A binder at this site had to satisfy two kinds of chemistry: hydrophobic side chains displayed on helices, with charged residues around them, and loops offering hydroxyls and backbone groups that give up water only at a cost. The target was a LytR C-terminal domain-containing protein from Ignavibacteria, possibly a single domain of it, and the binder was a nanobody. All structures and outcomes here were predicted by a model, and none was measured.

Target sequence: MSYNLYSKLLPFNSGNKEIISTNSPTTKIQVEVLNGCGVSGIANRLTDFLREKSFDVVNMGNYRSFEIDNSIVIDRSGKLIYAQVIADSIGLNRSNIIQQINKEYLLDVTIILGNDYSQLVPLKKRS

Starting nanobody: QVQLQESGGGLVQAGGSLRLSCKASGITSSIGIMTWYRQAPGKERELVALILRDGIAATVDSVKGRFTISRDNVQNTVYLEMNNLKPEDTAVYYCNAKDPRRKTDYWGQGTQVTVSS

The two are predicted to dock like this:
């Protein structure tokens, strides 16, 4: 009866489980949308677009300044491909992605909308 | 309820190619983002590739140029085309589907890929 061969292999993996749960609760792609240009409602419009694409927008608000010229996508979790597909989806060049990793934020991506917001695909003007 | 079934794994020589499939069945209309992960023995499960419903996709740098993710929304299937395989690609590959209306993701059972030198 070979009752513990698999259990000895499991402890080796268990020591590293804190990065990805071994019992597999969800890994939602969690996004924050910040208004860096002062245009009323612009963060709400981007949030609606992202939710339609299955991103989990968990916070929406104002950046500490309304003087951001160029919109920025910030990788917070080190999962760069999340920031890449978001940038592509909104029509922002991937060169506008920066990495400021802080896993204590419990966020994957922060978006700061700048004064160039009307060039982004979901936010183009209709008048 | 959604069920995911991976297929297409196996044993292949280094430099070879494999195509993984992940078929989603059940109530799939709300599935938006689909992802491939892999887990090698003694290592943490890691992200490999991601694809949105509209086909926008990305792959991690370690497999860029060798792996391509694609999806067929009519057949509810996601593919991972793996070329120029290396021994370090040896892992169990898992399909993941995100439903924005649920707290938990859907996971497949995994398919083994073994690349011999």
């Amino acid at each position: 009866m070979s009752y513990n061969l698999y259990s000895k292999l499991l402890p080796f993996n268990s020591g590293n489980k804190e990065i990805i749960s071994t019992n597999s609760p969800t890994t939602k792609i969690q996004v924050e949308v910040l208004n860096g240009c002062g245009v009323s409602g612009i963060a709400n419009r981007l949030t609606d677009f992202l939710r339609e694409k299955s991103f989990d927008v968990v916070n929406m608000g104002n950046y500490r300044s309304f003087e951001i010229d160029n919109s920025i996508v910030i990788d917070r979790s080190g999962k760069l491909i999340y920031a890449q597909v978001i940038a592509d989806s909104i029509g922002l060049n991937r060169s506008n992605i920066i990495q400021q990793i802080n896993k204590e934020y419990l966020l994957d991506v922060t978006i700061i909308l700048g004064n160039d917001y009307s060039q982004l695909v979901p936010l183009k003007k209709r008048s | 309820q959604v069920q995911l079934q991976e297929s297409g794994g196996g044993l292949v020589q280094a430099g070879g190619s494999l195509r993984l499939s992940c078929k989603a069945s059940g109530i799939t209309s709300s599935i938006g983002i689909m992802t491939w992960y892999r887990q090698a023995p003694g290592k943490e499960r890691e992200l490999v590739a991601l694809i949105l419903r509209d086909g926008i996709a990305a792959t991690v740098d370690s497999v860029k140029g060798r792996f391509t993710i694609s999806r067929d929304n009519v057949q509810n299937t996601v593919y991972l085309e793996m070329n120029n395989l290396k021994p370090e690609d040896t892992a169990v590959y898992y399909c993941n589907a995100k439903d924005p209306r649920r707290k938990t993701d859907y996971w497949g059972q995994g398919t083994q890929v073994t690349v011999s030198s």

Residues were numbered sequentially along each chain, without an antibody numbering scheme. Every mutation was made in the best nanobody so far, the incumbent, and the variant was compared with it.

R102L and T104D, both in CDR3, left predicted binding essentially unchanged, and the starting design remained the incumbent. Binder Arg102 had hydrogen-bonded to target Lys28 through its backbone, and leucine kept that bond. Binder position 104 had no lasting contact as either threonine or aspartate, so neither side chain appeared to contribute much.

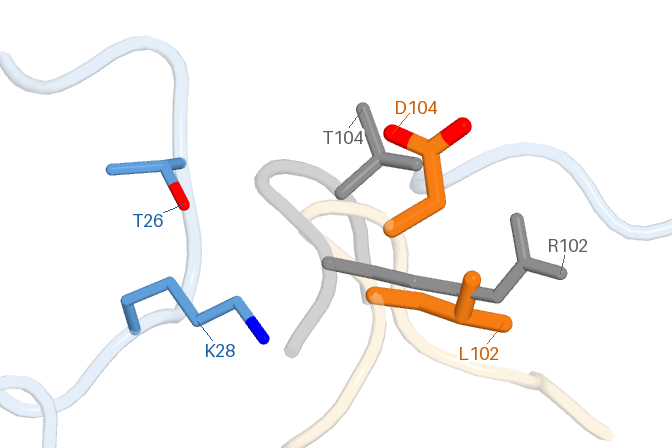
R102L and T104D near target Thr26 and Lys28, with old side chains in gray, new ones in orange and target residues in blue. The close-ups each come from a single predicted structure, whose polar contacts are dashed; a bond that most other predictions lack is treated as absent in the text.

With G32H and I33N in CDR1, predicted binding was greatly reduced. Binder Gly32 had grazed target Ser54, while binder Ile33 had rested against target Ile29, Ser54 and Phe55. The variant could not be placed reliably. A polar amide probably suited this largely hydrophobic patch poorly, although the added histidine may also have interfered.

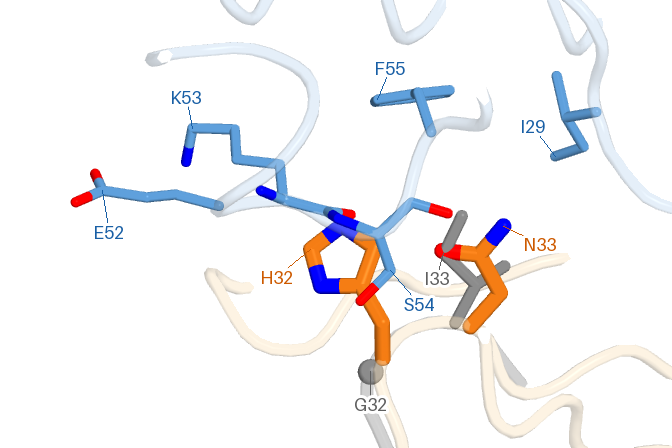
I33N and G32H laid onto the incumbent's pose, near target Ile29, Ser54 and Phe55.

A58V in CDR2 and P100F in CDR3 sharply reduced predicted binding. Binder Ala58 had lain against target Ile81, and binder Pro100 against target Ser54. Both mutations added bulk where the surfaces already met, so crowding was plausible, but no dependable complex emerged to show it.

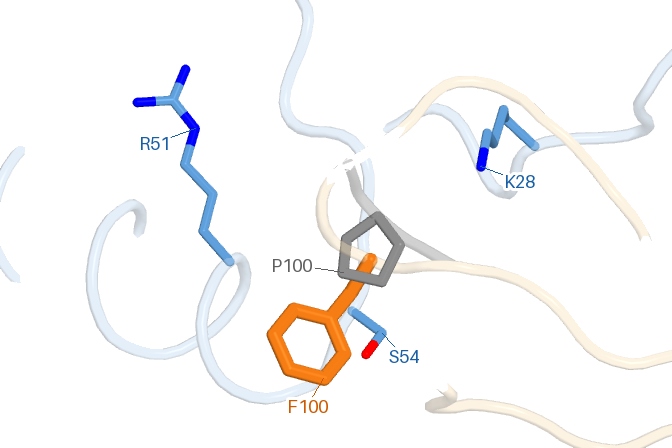
P100F laid onto the incumbent's pose, near target Lys28, Arg51 and Ser54.

The CDR2 pair A57L and A58P brought a large reduction in predicted binding. Binder Ala57 had only skimmed target Val85 and Arg94, beside the contact of binder Ala58 with target Ile81. The variant's placement was uncertain. Proline removes a backbone NH and may have distorted the strand, though its effect could not be separated from that of the leucine.

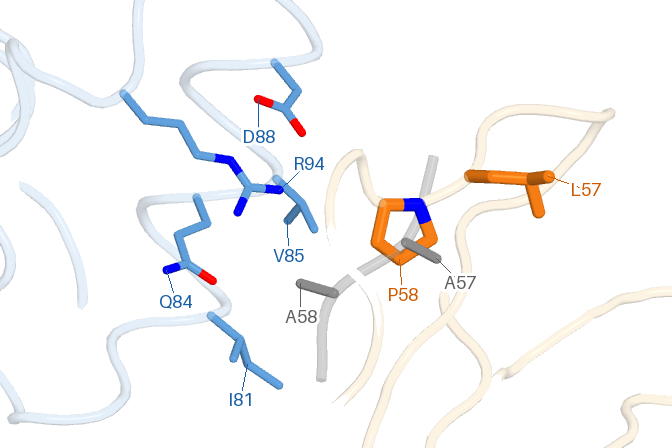
A58P and A57L laid onto the incumbent's pose, near target Ile81, Val85 and Arg94.

When G32H was combined with T59Y in CDR2, predicted binding was severely reduced. Both original residues had made only glancing contact, binder Gly32 with target Ser54 and binder Thr59 with target Ile81 and Gln84. No trustworthy pose remained. Histidine at 32 had now appeared in two large losses, which made it suspect, but it was never tested alone.

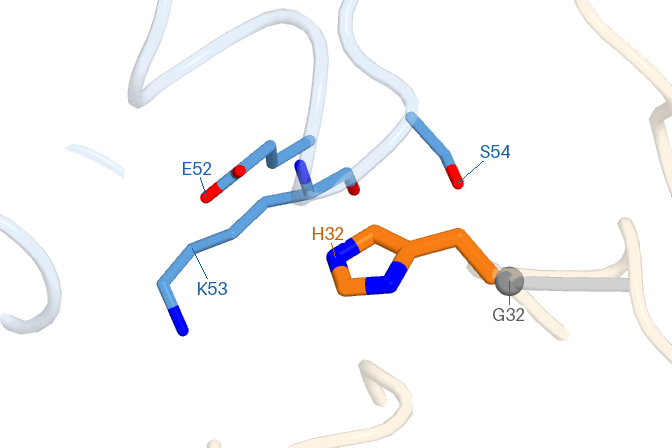
G32H laid onto the incumbent's pose, near target Glu52, Lys53 and Ser54.

I33Q in CDR1 with K103N in CDR3 reduced predicted binding by a wide margin. Binder Lys103 had merely brushed target Thr26 and Lys28, so the likelier reason that the variant found no settled position was the loss of binder Ile33. As with asparagine, an amide had replaced the hydrocarbon facing target Ile29 and Phe55.

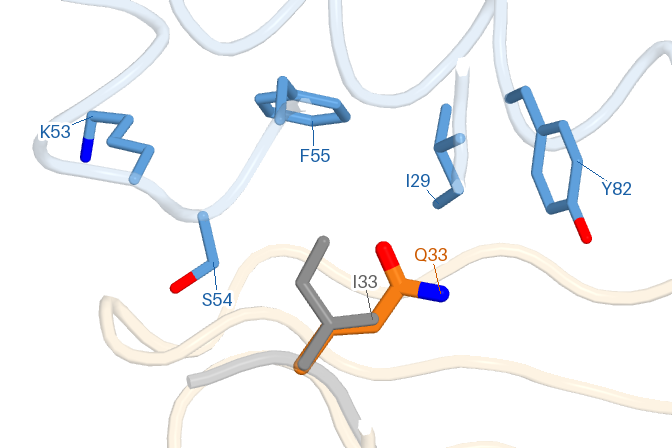
I33Q laid onto the incumbent's pose, near target Ile29, Ser54 and Phe55.

For L50R in CDR2 and D105I in CDR3, predicted binding was heavily reduced. Binder Leu50 had nestled against target Ile81, Tyr82 and Val85, and binder Asp105 had formed a hydrogen bond with target Thr27 and a salt bridge with target Lys28. The variant put charge at a hydrophobic contact and hydrocarbon at a polar one. Either could have accounted for its poorly defined complex.

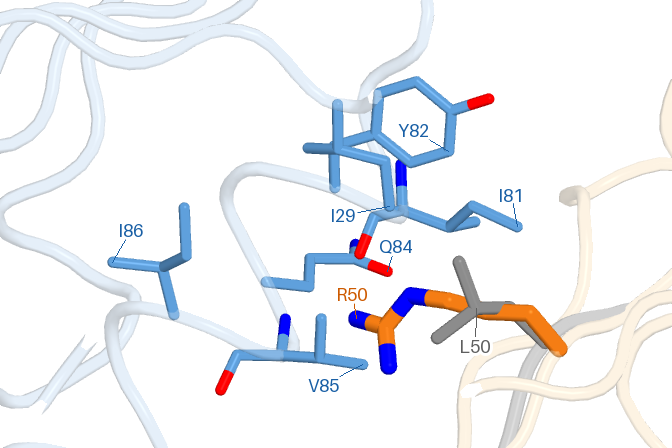
L50R laid onto the incumbent's pose, near target Ile81, Tyr82 and Val85.

L50I and A57D, both in CDR2, improved predicted binding, and this variant became the incumbent. Binder Ile50 met the same target residues as leucine had: Ile81, Tyr82 and Val85. Binder Asp57 stayed peripheral, lightly touching target Val85, Asp88 and Arg94, and the backbone bond from binder Arg102 to target Lys28 disappeared. A closer fit of isoleucine, or attraction between the aspartate and target Arg94, may have helped, but the contacts did not establish either.

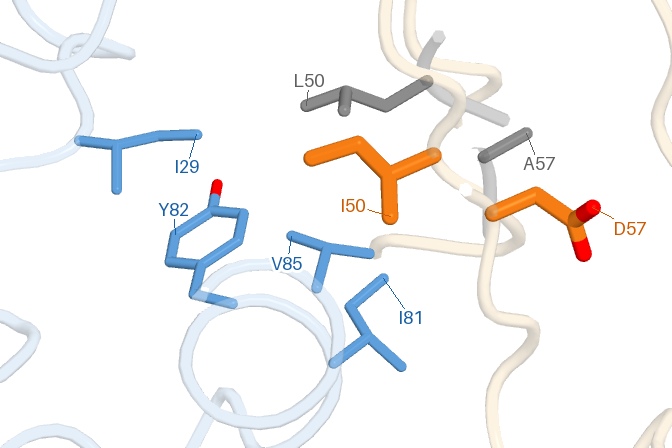
L50I and A57D, shown with target Ile29, Ile81, Tyr82 and Val85.

With P100S alone in CDR3, predicted binding improved, and the serine was carried forward. Proline had simply leaned on target Ser54, whereas serine touched target Glu52 as well and made a backbone hydrogen bond to target Ser54. The pose shifted, and the backbones of binder Gly32 and Lys98 also gained bonds to that same serine. Removing the proline ring frees a backbone NH and relaxes the chain, which probably let CDR3 settle against this polar spot.

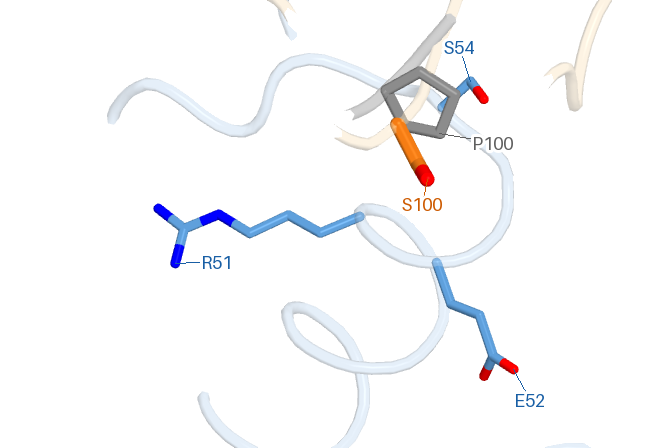
P100S near target Arg51, Glu52 and Ser54.

The CDR3 mutations K103T and D105K greatly reduced predicted binding. Binder Asp105 had lain against target Thr26 and Thr27, hydrogen-bonding to both the backbone and the side chain of the latter. Lysine touched target Thr27 and Lys28 without those bonds, and binder Thr103 lost the faint contacts of its predecessor. As the pose moved, binder Gly32 lost its bond to target Ser54, and binder Lys98 lost its bond to the target Thr27 backbone and its contact with target Lys28. Replacing an acceptor with a positive charge beside a target lysine seemed the likelier cause.

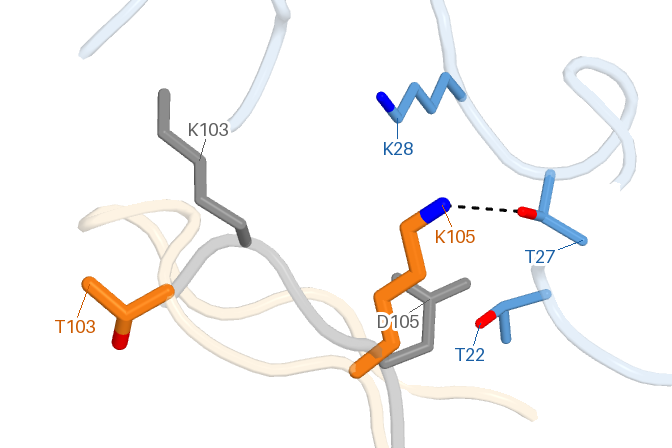
D105K and K103T near target Thr22, Thr27 and Lys28, with the old binder laid onto the new pose.

After S100G and D105S in CDR3, predicted binding was sharply reduced. In a shifted pose, binder Gly100 kept the backbone bond to target Ser54 but gave up the packing against it and target Glu52. Binder Ser105 still bonded to the side chain of target Thr27, but lacked the aspartate's packing and its bond to that residue's backbone. Both smaller residues apparently did only part of the former job.

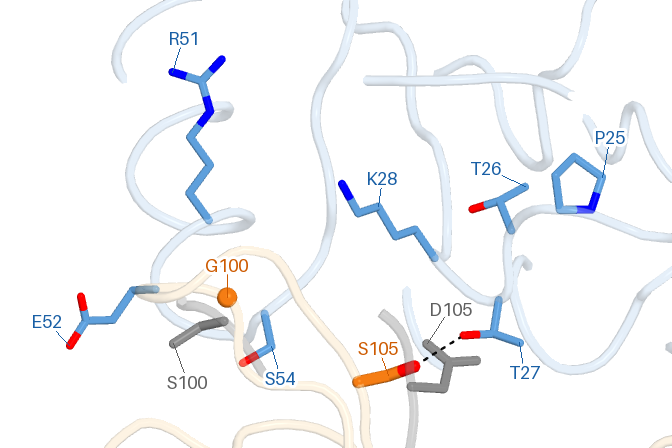
D105S and S100G near target Thr26, Thr27, Glu52 and Ser54.

S30K and G32A in CDR1 reduced predicted binding. Binder Ser30 had grazed target Ser54, and lysine found no stable partner. Binder Ala32 only brushed target Lys53 and Ser54, without the backbone bond that glycine had made. The nanobody shifted, and a backbone bond to target Ser54 passed from binder Lys98 to Asp99. Binder Ile33 also parted from target Ile29, and binder Lys98 from target Lys28, so the cost may have come partly from disturbed packing elsewhere.

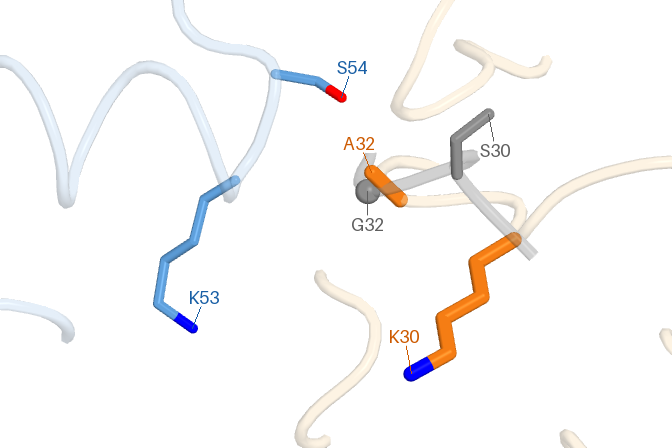
G32A and S30K near target Lys53 and Ser54.

Pairing I50V with L52F in CDR2 produced a steep reduction in predicted binding. Binder Ile50 had covered target Ile81, Tyr82 and Val85, and binder Leu52 had reached target Phe55 and Val85. Both replacements were hydrophobic, yet the variant had no reliable placement. Shape therefore seemed to matter: valine may have left a gap, or phenylalanine may have been too large.

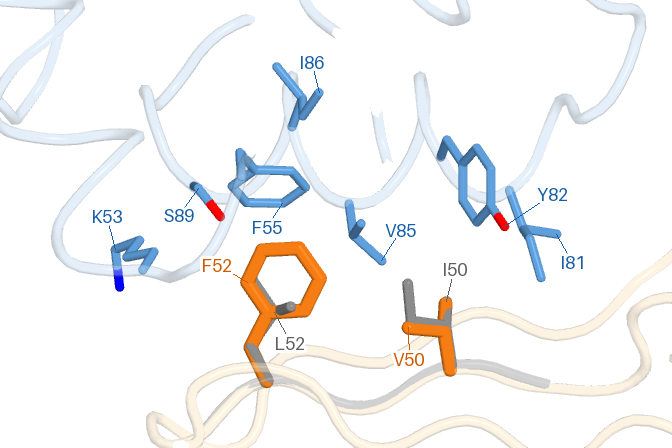
L52F and I50V laid onto the incumbent's pose, near target Phe55, Ile81, Tyr82 and Val85.

A58G in CDR2 and N96Q in CDR3 left predicted binding much reduced. Glycine removed the methyl group that had touched target Ile81, and glutamine lengthened a side chain that had just reached target Thr27. The resulting complex was too uncertain to show which change mattered.

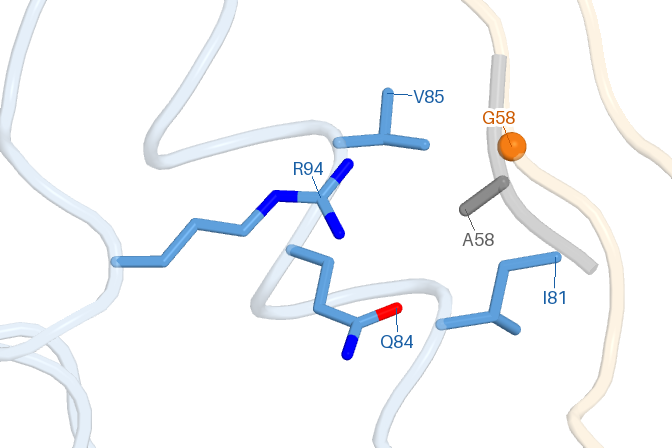
A58G near target Ile81, Gln84, Val85 and Arg94.

With I56K and T59I in CDR2, predicted binding was severely reduced. Binder Ile56 had lain along target Val85, Asp88 and Ser89, while binder Thr59 had hardly engaged target Ile81 and Gln84. Lysine could in principle have paired with target Asp88, but no convincing pose appeared. Loss of the branched hydrophobic contact was a reasonable explanation, although the change at 59 may have shared the blame.

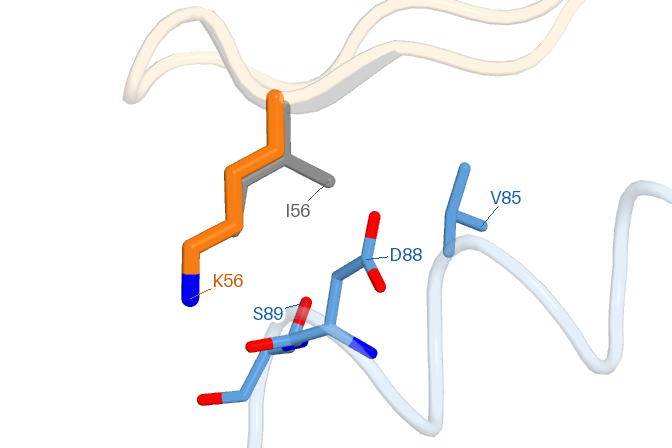
I56K laid onto the incumbent's pose, near target Val85, Asp88 and Ser89.

G32N in CDR1 and K98L in CDR3 gave improved predicted binding and a new incumbent. In place of glycine's backbone bond to target Ser54, binder Asn32 rested against target Lys53 and hydrogen-bonded to its backbone. Binder Lys98 had bonded to target Thr27 and Ser54 and touched target Lys28 and Ile29, whereas leucine only skimmed the first two. In the shifted pose, binder Asn96 gained a bond to target Thr27, and binder Ser100 bonded to target Ser54 through its side chain instead of its backbone. The new bonds, or the removal of a positive charge near target Lys28, may have outweighed the lost contacts, but neither mutation could be credited alone.

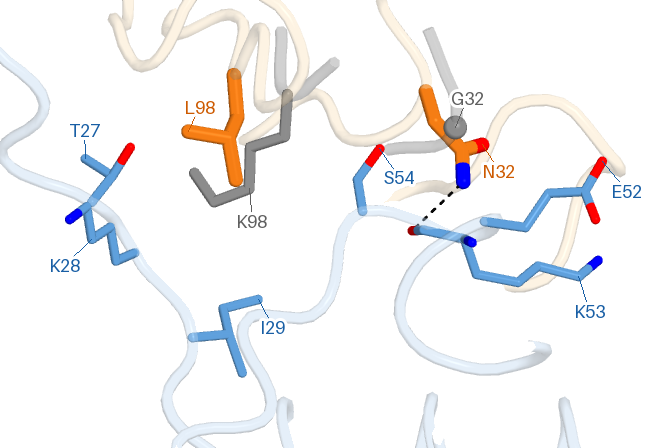
K98L and G32N near target Thr27, Lys28, Lys53 and Ser54.

On its own, N96K in CDR3 greatly reduced predicted binding. Lysine touched and hydrogen-bonded to target Thr27 just as asparagine had, but binder Trp107 lost its contact with that threonine. The contacts hardly explained so large a drop. A long, charged side chain may have been costly to accommodate there.

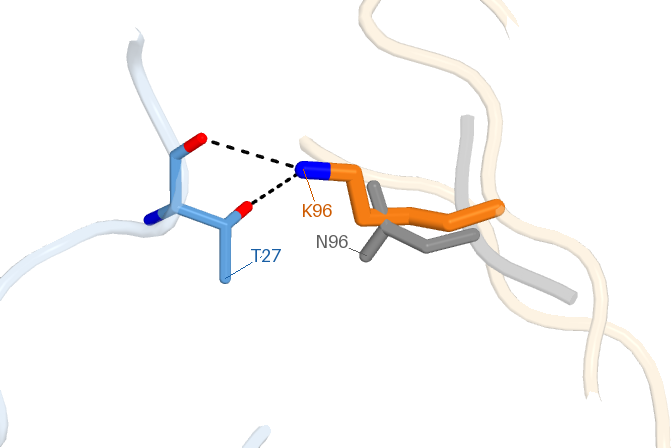
N96K beside target Thr27.

For N32V in CDR1 with I50P in CDR2, the reduction in predicted binding was large. Valine lacked the amide that had bonded to the backbone of target Lys53, and proline may have deformed the strand facing target Ile81, Tyr82 and Val85. The variant could not be positioned with any certainty.

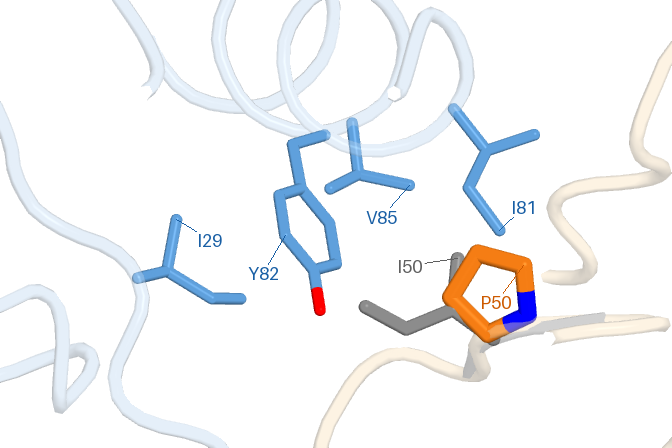
I50P laid onto the incumbent's pose, near target Ile29, Ile81, Tyr82 and Val85.

The best design overall carried G32N, L50I, A57D, K98L and P100S. Its predicted binding was greatly improved over the start, and its interface was modelled with confidence.

Final nanobody: QVQLQESGGGLVQAGGSLRLSCKASGITSSINIMTWYRQAPGKERELVAIILRDGIDATVDSVKGRFTISRDNVQNTVYLEMNNLKPEDTAVYYCNALDSRRKTDYWGQGTQVTVSS

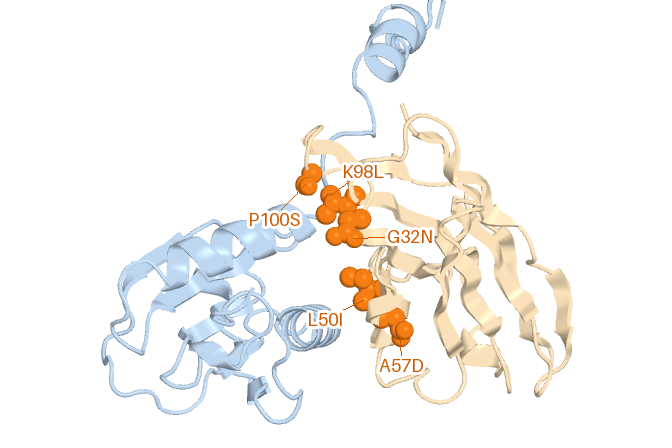
The whole final complex, with the target in pale blue, the binder in pale orange and side chains that differ from the start as orange spheres.

The predictions favored a closely fitted aliphatic surface over the target's hydrophobic patch. Binder Ile33 covered target Ile29 and Phe55, and binder Leu52 and Ile56 met target Val85. Binder Ile50 and Ala58, with framework Leu47 and Val60, gathered around target Ile81. At the edge, binder Asp57 bonded to target Arg94 through its backbone.

Around that patch, the predictions favored short polar side chains. Binder Asn32 bonded to the backbone of target Lys53 while binder Asp54 paired with its charge, and binder Ser100 bonded to target Ser54. Binder Asn96 and Asp105 hydrogen-bonded to target Thr27, which was flanked by binder Tyr37 and Trp107. Lysine at binder position 98 was dispensable, at least alongside Asn32.

The clearest things to avoid in the binder, from single mutations, were lysine at 96 and proline in place of serine at 100. With the weaker evidence of paired mutations, the predictions also disfavored amides at 33, histidine at 32, positive charge at 50 or 56, proline at 50 or 58, changes of size at 50, 52 or 58, and loss of the carboxylate at 105.